# Editing a minibinder against MoaD

The target is the molybdopterin synthase subunit MoaD from Ekhidna.

Target sequence: MIVVKAFGHVKEVLGSELEVNRELIDVKSLRDYLGNEYPTIVWSTVAIAVNKKYVQDPDPISPGDEIALIPPVSGG

Starting binder sequence: SPSAIEIAKLLLEEFDEVKEAADDESIIKIAEQLMDVMKWLLEDENEETDEELKDFFEKQNVEGVLEKLKAKVNQ

Every structure and every effect on binding described here is a model's prediction, not a measurement.

## Round 1: Ile7 to Gln

Changing Ile7 to Gln in the binder's first helix is predicted to weaken binding greatly. The isoleucine rests against the target's Lys52, Lys53 and Tyr54, whereas the variant cannot be placed reliably. A polar amide probably suits this ring and the lysines' hydrocarbon stems poorly. The starting design remains the parent sequence, on which further edits are made.

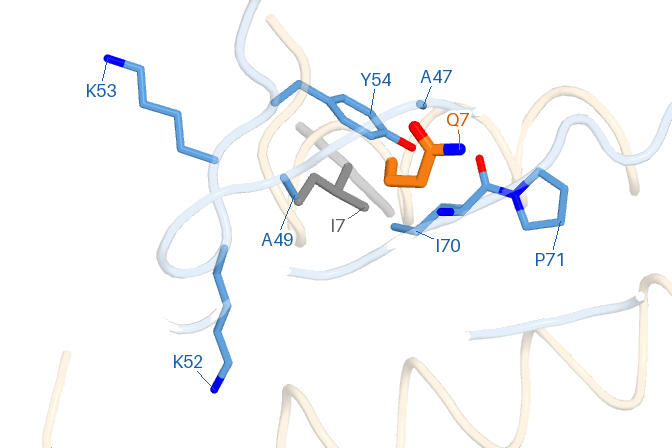
Ile7 to Gln laid onto the parent's pose, with the old side chain gray, the new one orange and target residues, including Lys52, Lys53 and Tyr54, blue. Throughout, dashed lines are the polar contacts of just the one model drawn; the description keeps to bonds found in a majority of the models.

## Round 2: Glu14 to Trp and Asp36 to Ala

With Glu14 to Trp in helix 1 and Asp36 to Ala in helix 2, the design is predicted to bind more weakly. Tryptophan keeps the packing against target Pro72 and Val73 but loses glutamate's hydrogen bonds to the Val73 and Ser74 backbone. Alanine still meets target Phe7 but gives up the salt bridge to Lys11. Either polar loss could contribute, and neither edit is kept.

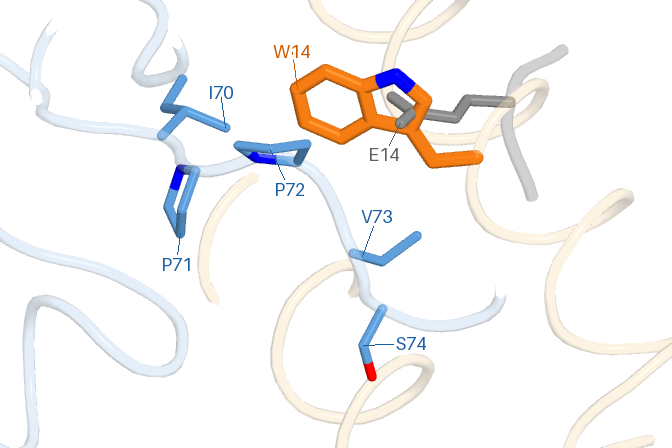
Glu14 to Trp beside target Pro72, Val73 and Ser74.

## Round 3: Ser3 to Trp, Glu14 to Tyr and Ala21 to Thr

Ser3 to Trp in the opening loop, with Glu14 to Tyr and Ala21 to Thr in helix 1, is predicted to weaken binding sharply. In the parent sequence, Ser3 hydrogen-bonds to the target backbone at Lys52, Glu14 does so at Val73 and Ser74, and Ala21 has no lasting contact. Bulky rings may disrupt those bonds, but the discarded variant has no dependable pose to confirm this.

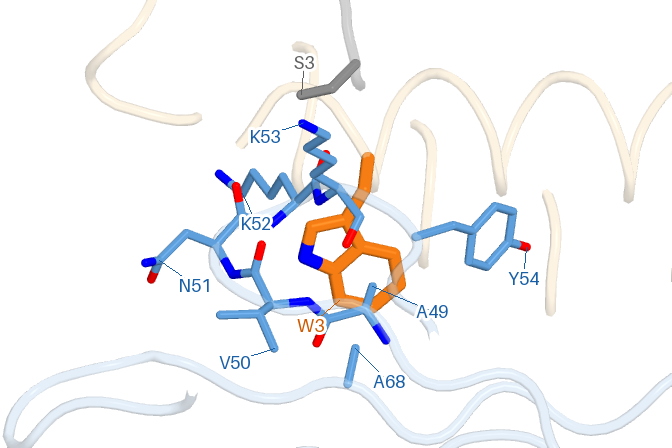
Ser3 to Trp laid onto the parent's pose near target Lys52 and Lys53.

## Round 4: Ile7 to Asn, Val37 to Tyr and Leu41 to Arg

Much weaker binding is predicted for Ile7 to Asn combined with Val37 to Tyr and Leu41 to Arg in helix 2. The original residues all supply nonpolar packing: Ile7 on target Lys52 through Tyr54, Val37 on Phe7, and Leu41 on Lys52. The variant's placement is uncertain, so added polarity, crowding and repulsion between arginine and lysine all remain possible causes. The set is dropped.

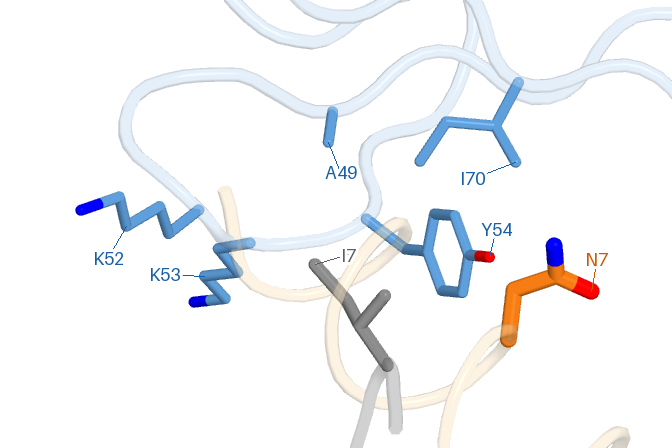
Ile7 to Asn superimposed on the parent's pose beside target Lys52, Lys53 and Tyr54.

## Round 5: Leu11 to Trp, Glu14 to Ser and Asp44 to Glu

A variant carrying Leu11 to Trp and Glu14 to Ser in helix 1, plus Asp44 to Glu in a loop, is predicted to bind far more weakly. Originally Leu11 lies against target Ile70, Glu14 reaches the target backbone, and Asp44 only grazes target Lys52. Tryptophan may be too large and serine too short, although no trustworthy arrangement emerges. The parent sequence stands.

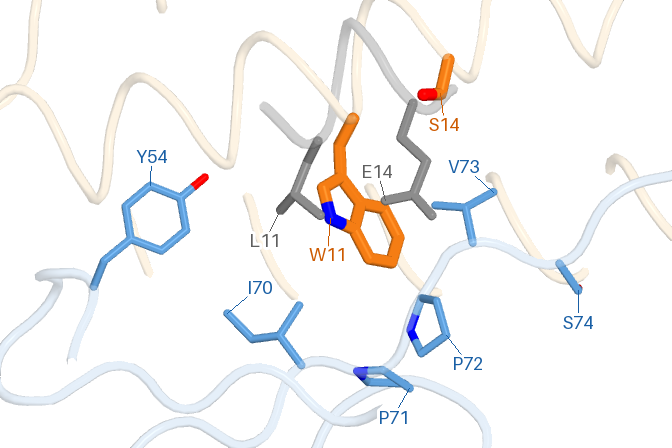
Leu11 to Trp and Glu14 to Ser near target Ile70, Val73 and Ser74.

## Round 6: Leu10 to Phe, Phe15 to Tyr and Val37 to Phe

Together, Leu10 to Phe and Phe15 to Tyr in helix 1 and Val37 to Phe in helix 2 are predicted to weaken binding. Before the edits, Leu10 meets target Tyr54, Phe15 brushes Val73 and Val37 meets Phe7; afterwards the pose is unresolved, and the edits are discarded. As in round 4, a ring at binder position 37 may crowd the interface, but neither round isolates it.

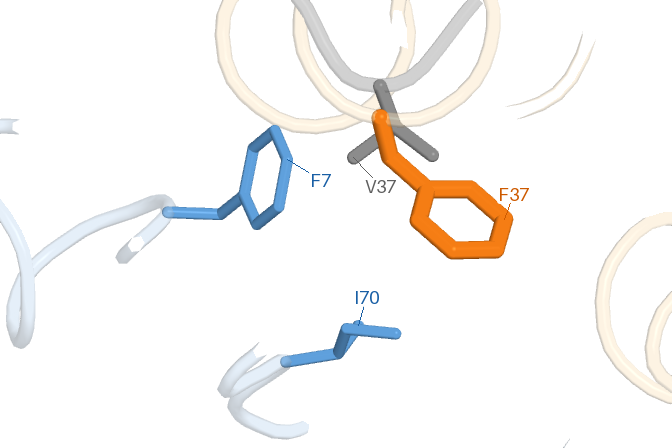
Val37 to Phe with target Phe7 and Ile70.

## Round 7: Gln33 to Phe and Lys59 to Arg

Gln33 to Phe in helix 2, paired with Lys59 to Arg in helix 3, is predicted to strengthen binding. Glutamine touches target Gly8 and Pro71 and hydrogen-bonds to the Pro71 backbone. Phenylalanine forfeits that bond but extends the packing to Phe7, Ile70 and Val73, suggesting that this nonpolar patch favors a broad hydrophobic face.

Neither residue at binder position 59 holds a contact, so the ring is the likelier cause, though it is not tested alone. Both edits enter the parent sequence.

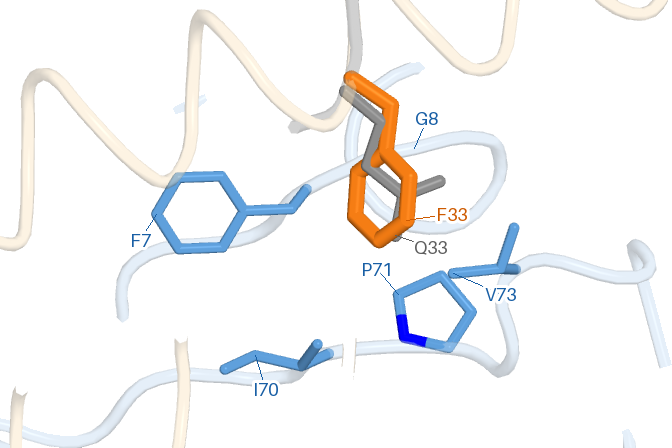
Gln33 to Phe among target Phe7, Gly8, Ile70, Pro71 and Val73.

## Round 8: Ala4 to Gly, Phe15 to Tyr and Val18 to Lys

Predicted binding stays about the same with Ala4 to Gly, Phe15 to Tyr and Val18 to Lys, all in helix 1. Binder positions 3 and 4 lose hydrogen bonds to the backbone of target Lys52, and position 18 loosens its contact with Ser74. Tyrosine, like phenylalanine, only skims target Val73. These contacts appear dispensable, and the edits are not adopted.

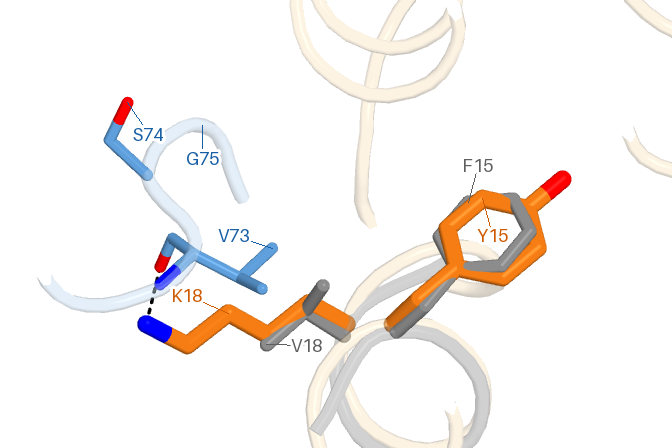
Val18 to Lys and Phe15 to Tyr near target Val73, Ser74 and Gly75.

## Round 9: Pro2 to Leu

Pro2 to Leu, in the binder's opening loop, leaves predicted binding essentially unchanged. Neither side chain engages the target consistently, so leucine presumably has nothing to bury itself against. Proline stays.

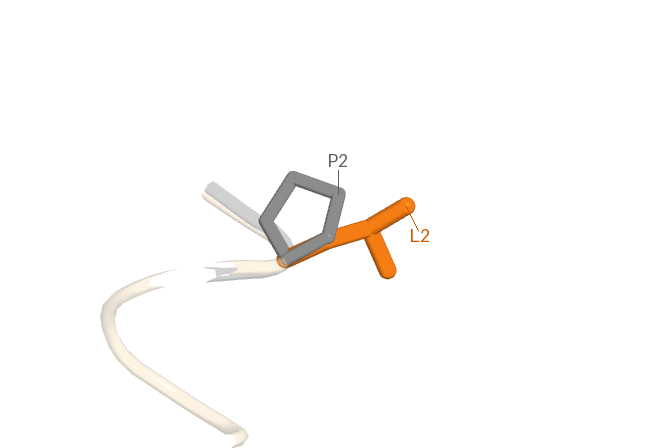
Pro2 to Leu, with no target residue close enough to draw.

## Round 10: Ile30 to Trp and Trp40 to Leu

The helix 2 edits Ile30 to Trp and Trp40 to Leu are predicted to weaken binding severely. In the parent sequence, Ile30 touches target Val73, while Trp40 lies among target Lys5, Phe7, Lys52, Glu66 and Ala68 and hydrogen-bonds to Glu66. Leucine has neither the indole's breadth nor its donor group, and extra bulk at position 30 may also interfere. The variant finds no convincing pose and is set aside.

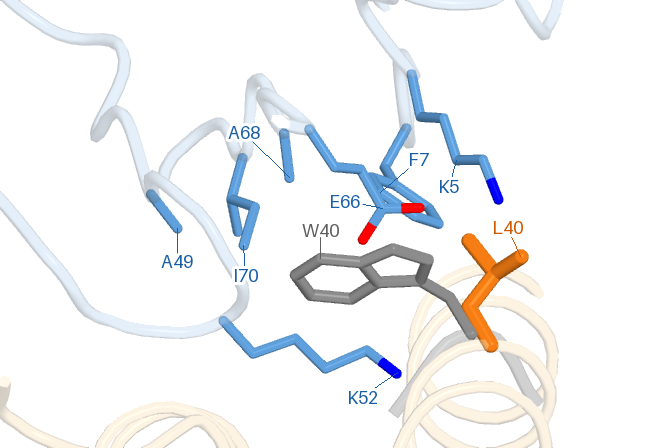
Trp40 to Leu laid onto the parent's pose among target Lys5, Phe7, Lys52, Glu66 and Ala68.

## Round 11: Trp40 to Val and Glu43 to Asp

With Trp40 to Val and the loop edit Glu43 to Asp, the binder is predicted to bind much more weakly. Valine would fill little of the tryptophan's site, and the shorter aspartate might not sustain Glu43's salt bridge to target Lys5. The new contacts cannot be assigned, and the pair is dropped. Rounds 10 and 11 both implicate Trp40, though each includes another edit.

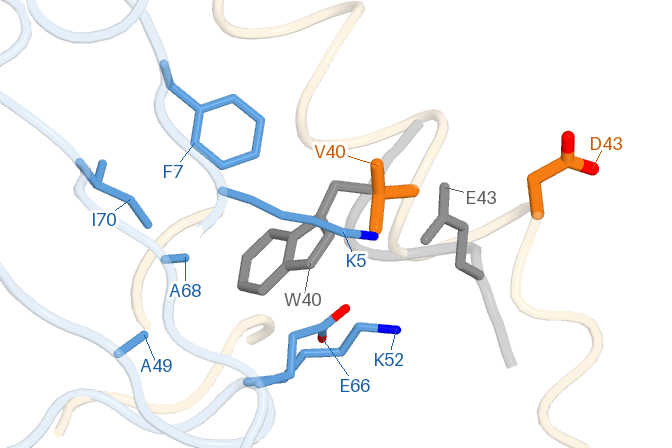
Trp40 to Val and Glu43 to Asp overlaid on the parent's pose near target Lys5, Lys52 and Glu66.

## Round 12: Gln60 to His

On its own, Gln60 to His in helix 3 is predicted to strengthen binding. Neither residue makes a persistent target contact in this pose, although binder Trp40 gains packing against target Ile70. The effect may be indirect, and the contacts do not establish its cause. His60 is carried forward.

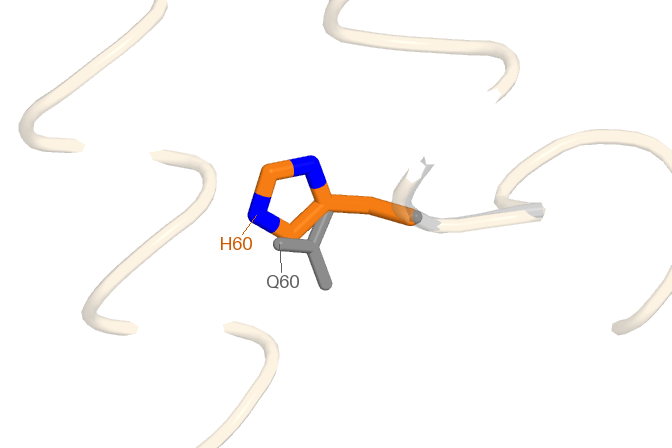
Gln60 to His, with no target residue within drawing distance.

## Round 13: Ala4 to Val and Ile7 to Arg

Combining Ala4 to Val and Ile7 to Arg in helix 1 is predicted to weaken binding greatly. Valine replaces a backbone hydrogen bond to target Lys52 with packing. Arginine keeps the contact with target Tyr54 but leaves Lys52 for Ala47 and a hydrogen bond to the Ile70 backbone.

Meanwhile, binder Ser3 loses its hold on target Lys52 and Lys53, and binder Leu10 leaves Tyr54. Accommodating the new side chains apparently costs more than their contacts return, and neither is kept.

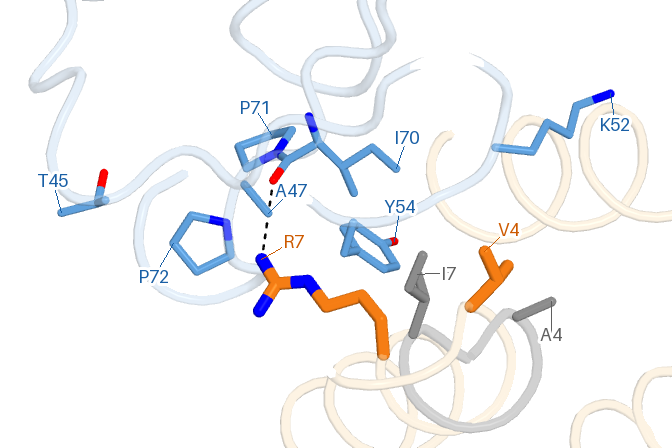
Ile7 to Arg and Ala4 to Val near target Ala47, Lys52, Tyr54 and Ile70, with the old binder laid onto the new pose.

## Round 14: Phe33 to Ala and Val37 to Ala

Far weaker binding is predicted after Phe33 to Ala and Val37 to Ala. These binder residues sit a turn apart on helix 2 and share target Phe7, with Phe33 also covering the patch around Ile70 and Pro71. Methyl groups probably leave that surface uncovered, and the variant has no well-defined pose. Both larger residues stay.

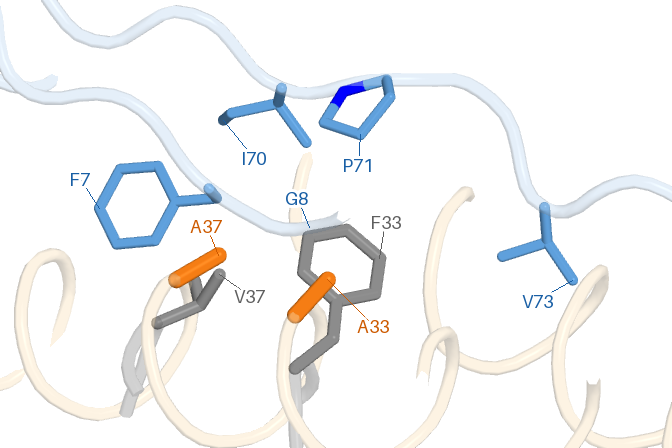
Phe33 to Ala and Val37 to Ala facing target Phe7, Ile70 and Pro71.

## Round 15: Glu52 to Asn

Glu52 to Asn in the binder's third helix makes no appreciable difference to predicted binding. Neither residue forms a stable contact with the target here, which may be why removing the charge matters little. The parent sequence is unchanged.

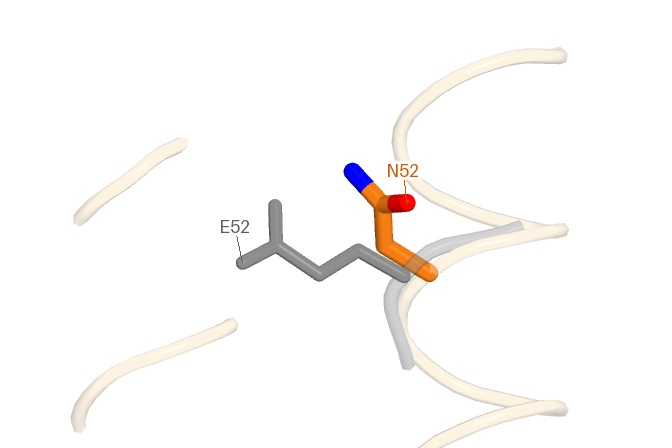
Glu52 to Asn, with no target residue near enough to show.

## Round 16: Phe15 to Val

The design with Phe15 to Val in helix 1 is predicted to bind more weakly. Valine settles against target Val73, which phenylalanine only brushes, but binder Leu11 and Trp40 both lose contact with target Ile70. The local gain may be outweighed by altered packing elsewhere in this pose, and the edit is dropped.

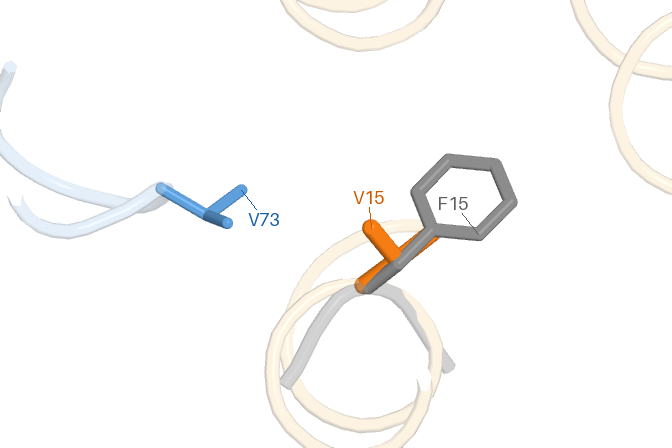
Phe15 to Val beside target Val73.

## Round 17: Phe15 to Met, Asp36 to Glu and Glu45 to Gln

Phe15 to Met, Asp36 to Glu and the loop edit Glu45 to Gln leave predicted binding roughly level. Methionine still only grazes target Val73, and glutamate preserves both the Phe7 packing and the Lys11 salt bridge. Binder position 45, unengaged in the parent sequence, now touches target Lys52 and hydrogen-bonds to Glu66. Elsewhere, binder Ile7 gains target Lys53 while Trp40 loses Ile70. These changes may offset one another, and the set is not retained.

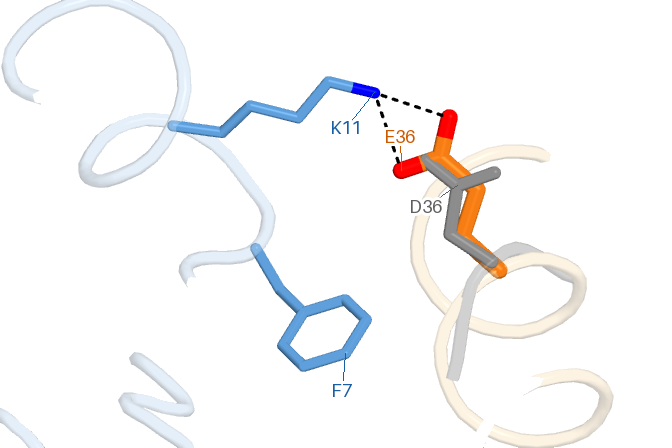
Asp36 to Glu with target Phe7 and Lys11.

## Round 18: Phe15 to Ile, Glu52 to Asn and Leu53 to Val

With Phe15 to Ile in helix 1 and Glu52 to Asn and Leu53 to Val in helix 3, the design is predicted to bind far more tightly. The pose shifts, and binder Asn52 now lies against target Lys52 and hydrogen-bonds to Lys53. Neither Ile15 nor Val53 holds a target contact. Binder Lys29 gains a salt bridge to target Glu12, Val37 reaches Ile70 and Glu48 meets Lys53, while binder Ser3 and Ile7 lose contacts around target Lys52.

Glu52 to Asn alone changes little in round 15, so its new role seems to depend on one or both companion edits, perhaps through repacking of the helices. All three enter the parent sequence.

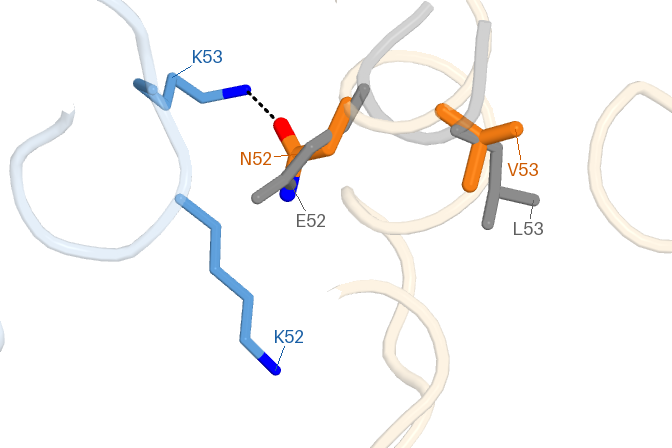
Binder edits Glu52 to Asn and Leu53 to Val near target Lys52 and Lys53, with the old binder laid onto the new pose.

## Round 19: Ala31 to Ser, Lys54 to Arg and Phe57 to Leu

Ala31 to Ser in helix 2, with Lys54 to Arg and Phe57 to Leu in helix 3, is predicted to weaken binding sharply. None of these positions steadily touches the target before or after, yet the pose moves. Binder Ser3 and Ile7 recover their earlier contacts, while Val37 loses target Ile70, and Glu48 and Glu51 lose their packing and salt bridge, respectively, with target Lys53. Changes within the binder may partly undo the previous shift. The edits are discarded.

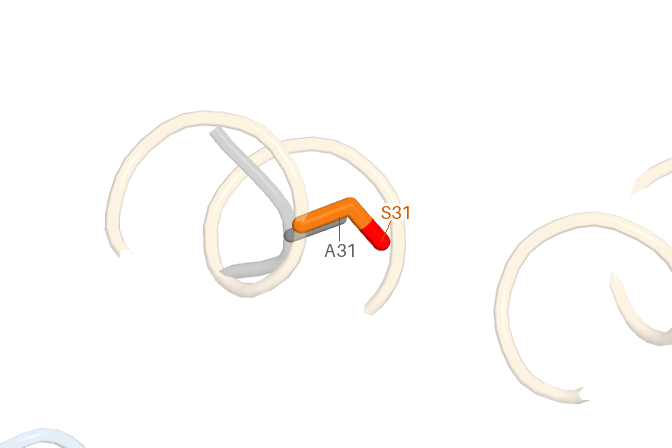
Ala31 to Ser, with no target residue close enough to appear.

## The resulting design and what MoaD favors

The best design comes from round 18 and is predicted to bind far more tightly than the start. It carries Phe15 to Ile, Gln33 to Phe, Glu52 to Asn, Leu53 to Val, Lys59 to Arg and Gln60 to His.

Final binder sequence: SPSAIEIAKLLLEEIDEVKEAADDESIIKIAEFLMDVMKWLLEDENEETDENVKDFFERHNVEGVLEKLKAKVNQ

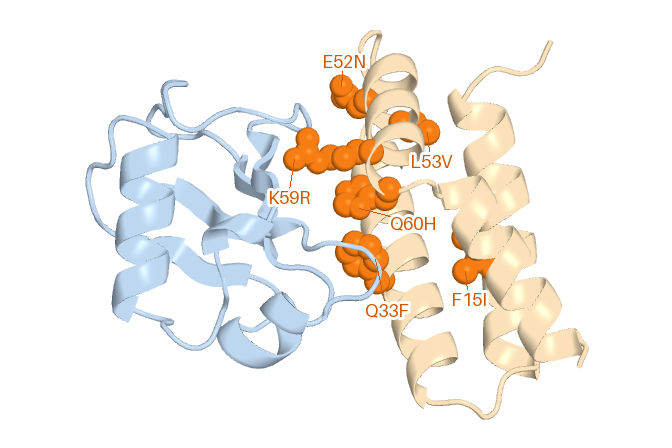
The whole final complex, with the target pale blue, the binder pale orange and side chains that differ from the start as orange spheres.

The predictions favor a hydrophobic face on binder helix 2 over the target's Phe7, Ile70, Pro71 and Val73. That face uses an aromatic ring at position 33 and compact aliphatic residues at 30 and 37. Beside it, binder Trp40 combines broad packing with a hydrogen bond to target Glu66, and Leu41 rests on target Lys52. Complementary charges line the edge, with an acid at binder position 36 for target Lys11 and a lysine at 29 for target Glu12.

In the favored pose, helix 3 takes over from helix 1 along target Lys52, Lys53 and Tyr54. The binder offers the lysines acidic or neutral polar partners in Glu48, Glu51 and Asn52, and meets the tyrosine with Asp55, Arg59 and His60. Binder His60 and Val65 also cover target Val73.

The predictions argue against shrinking positions 33 and 40, placing rings at 37, and, in the earlier pose, making position 7 polar or charged, although these warnings all come from combined edits. They also favor keeping Ala31, Lys54 and Phe57 as a group, since binder residues that never settle on the target can still appear to decide how the interface fits.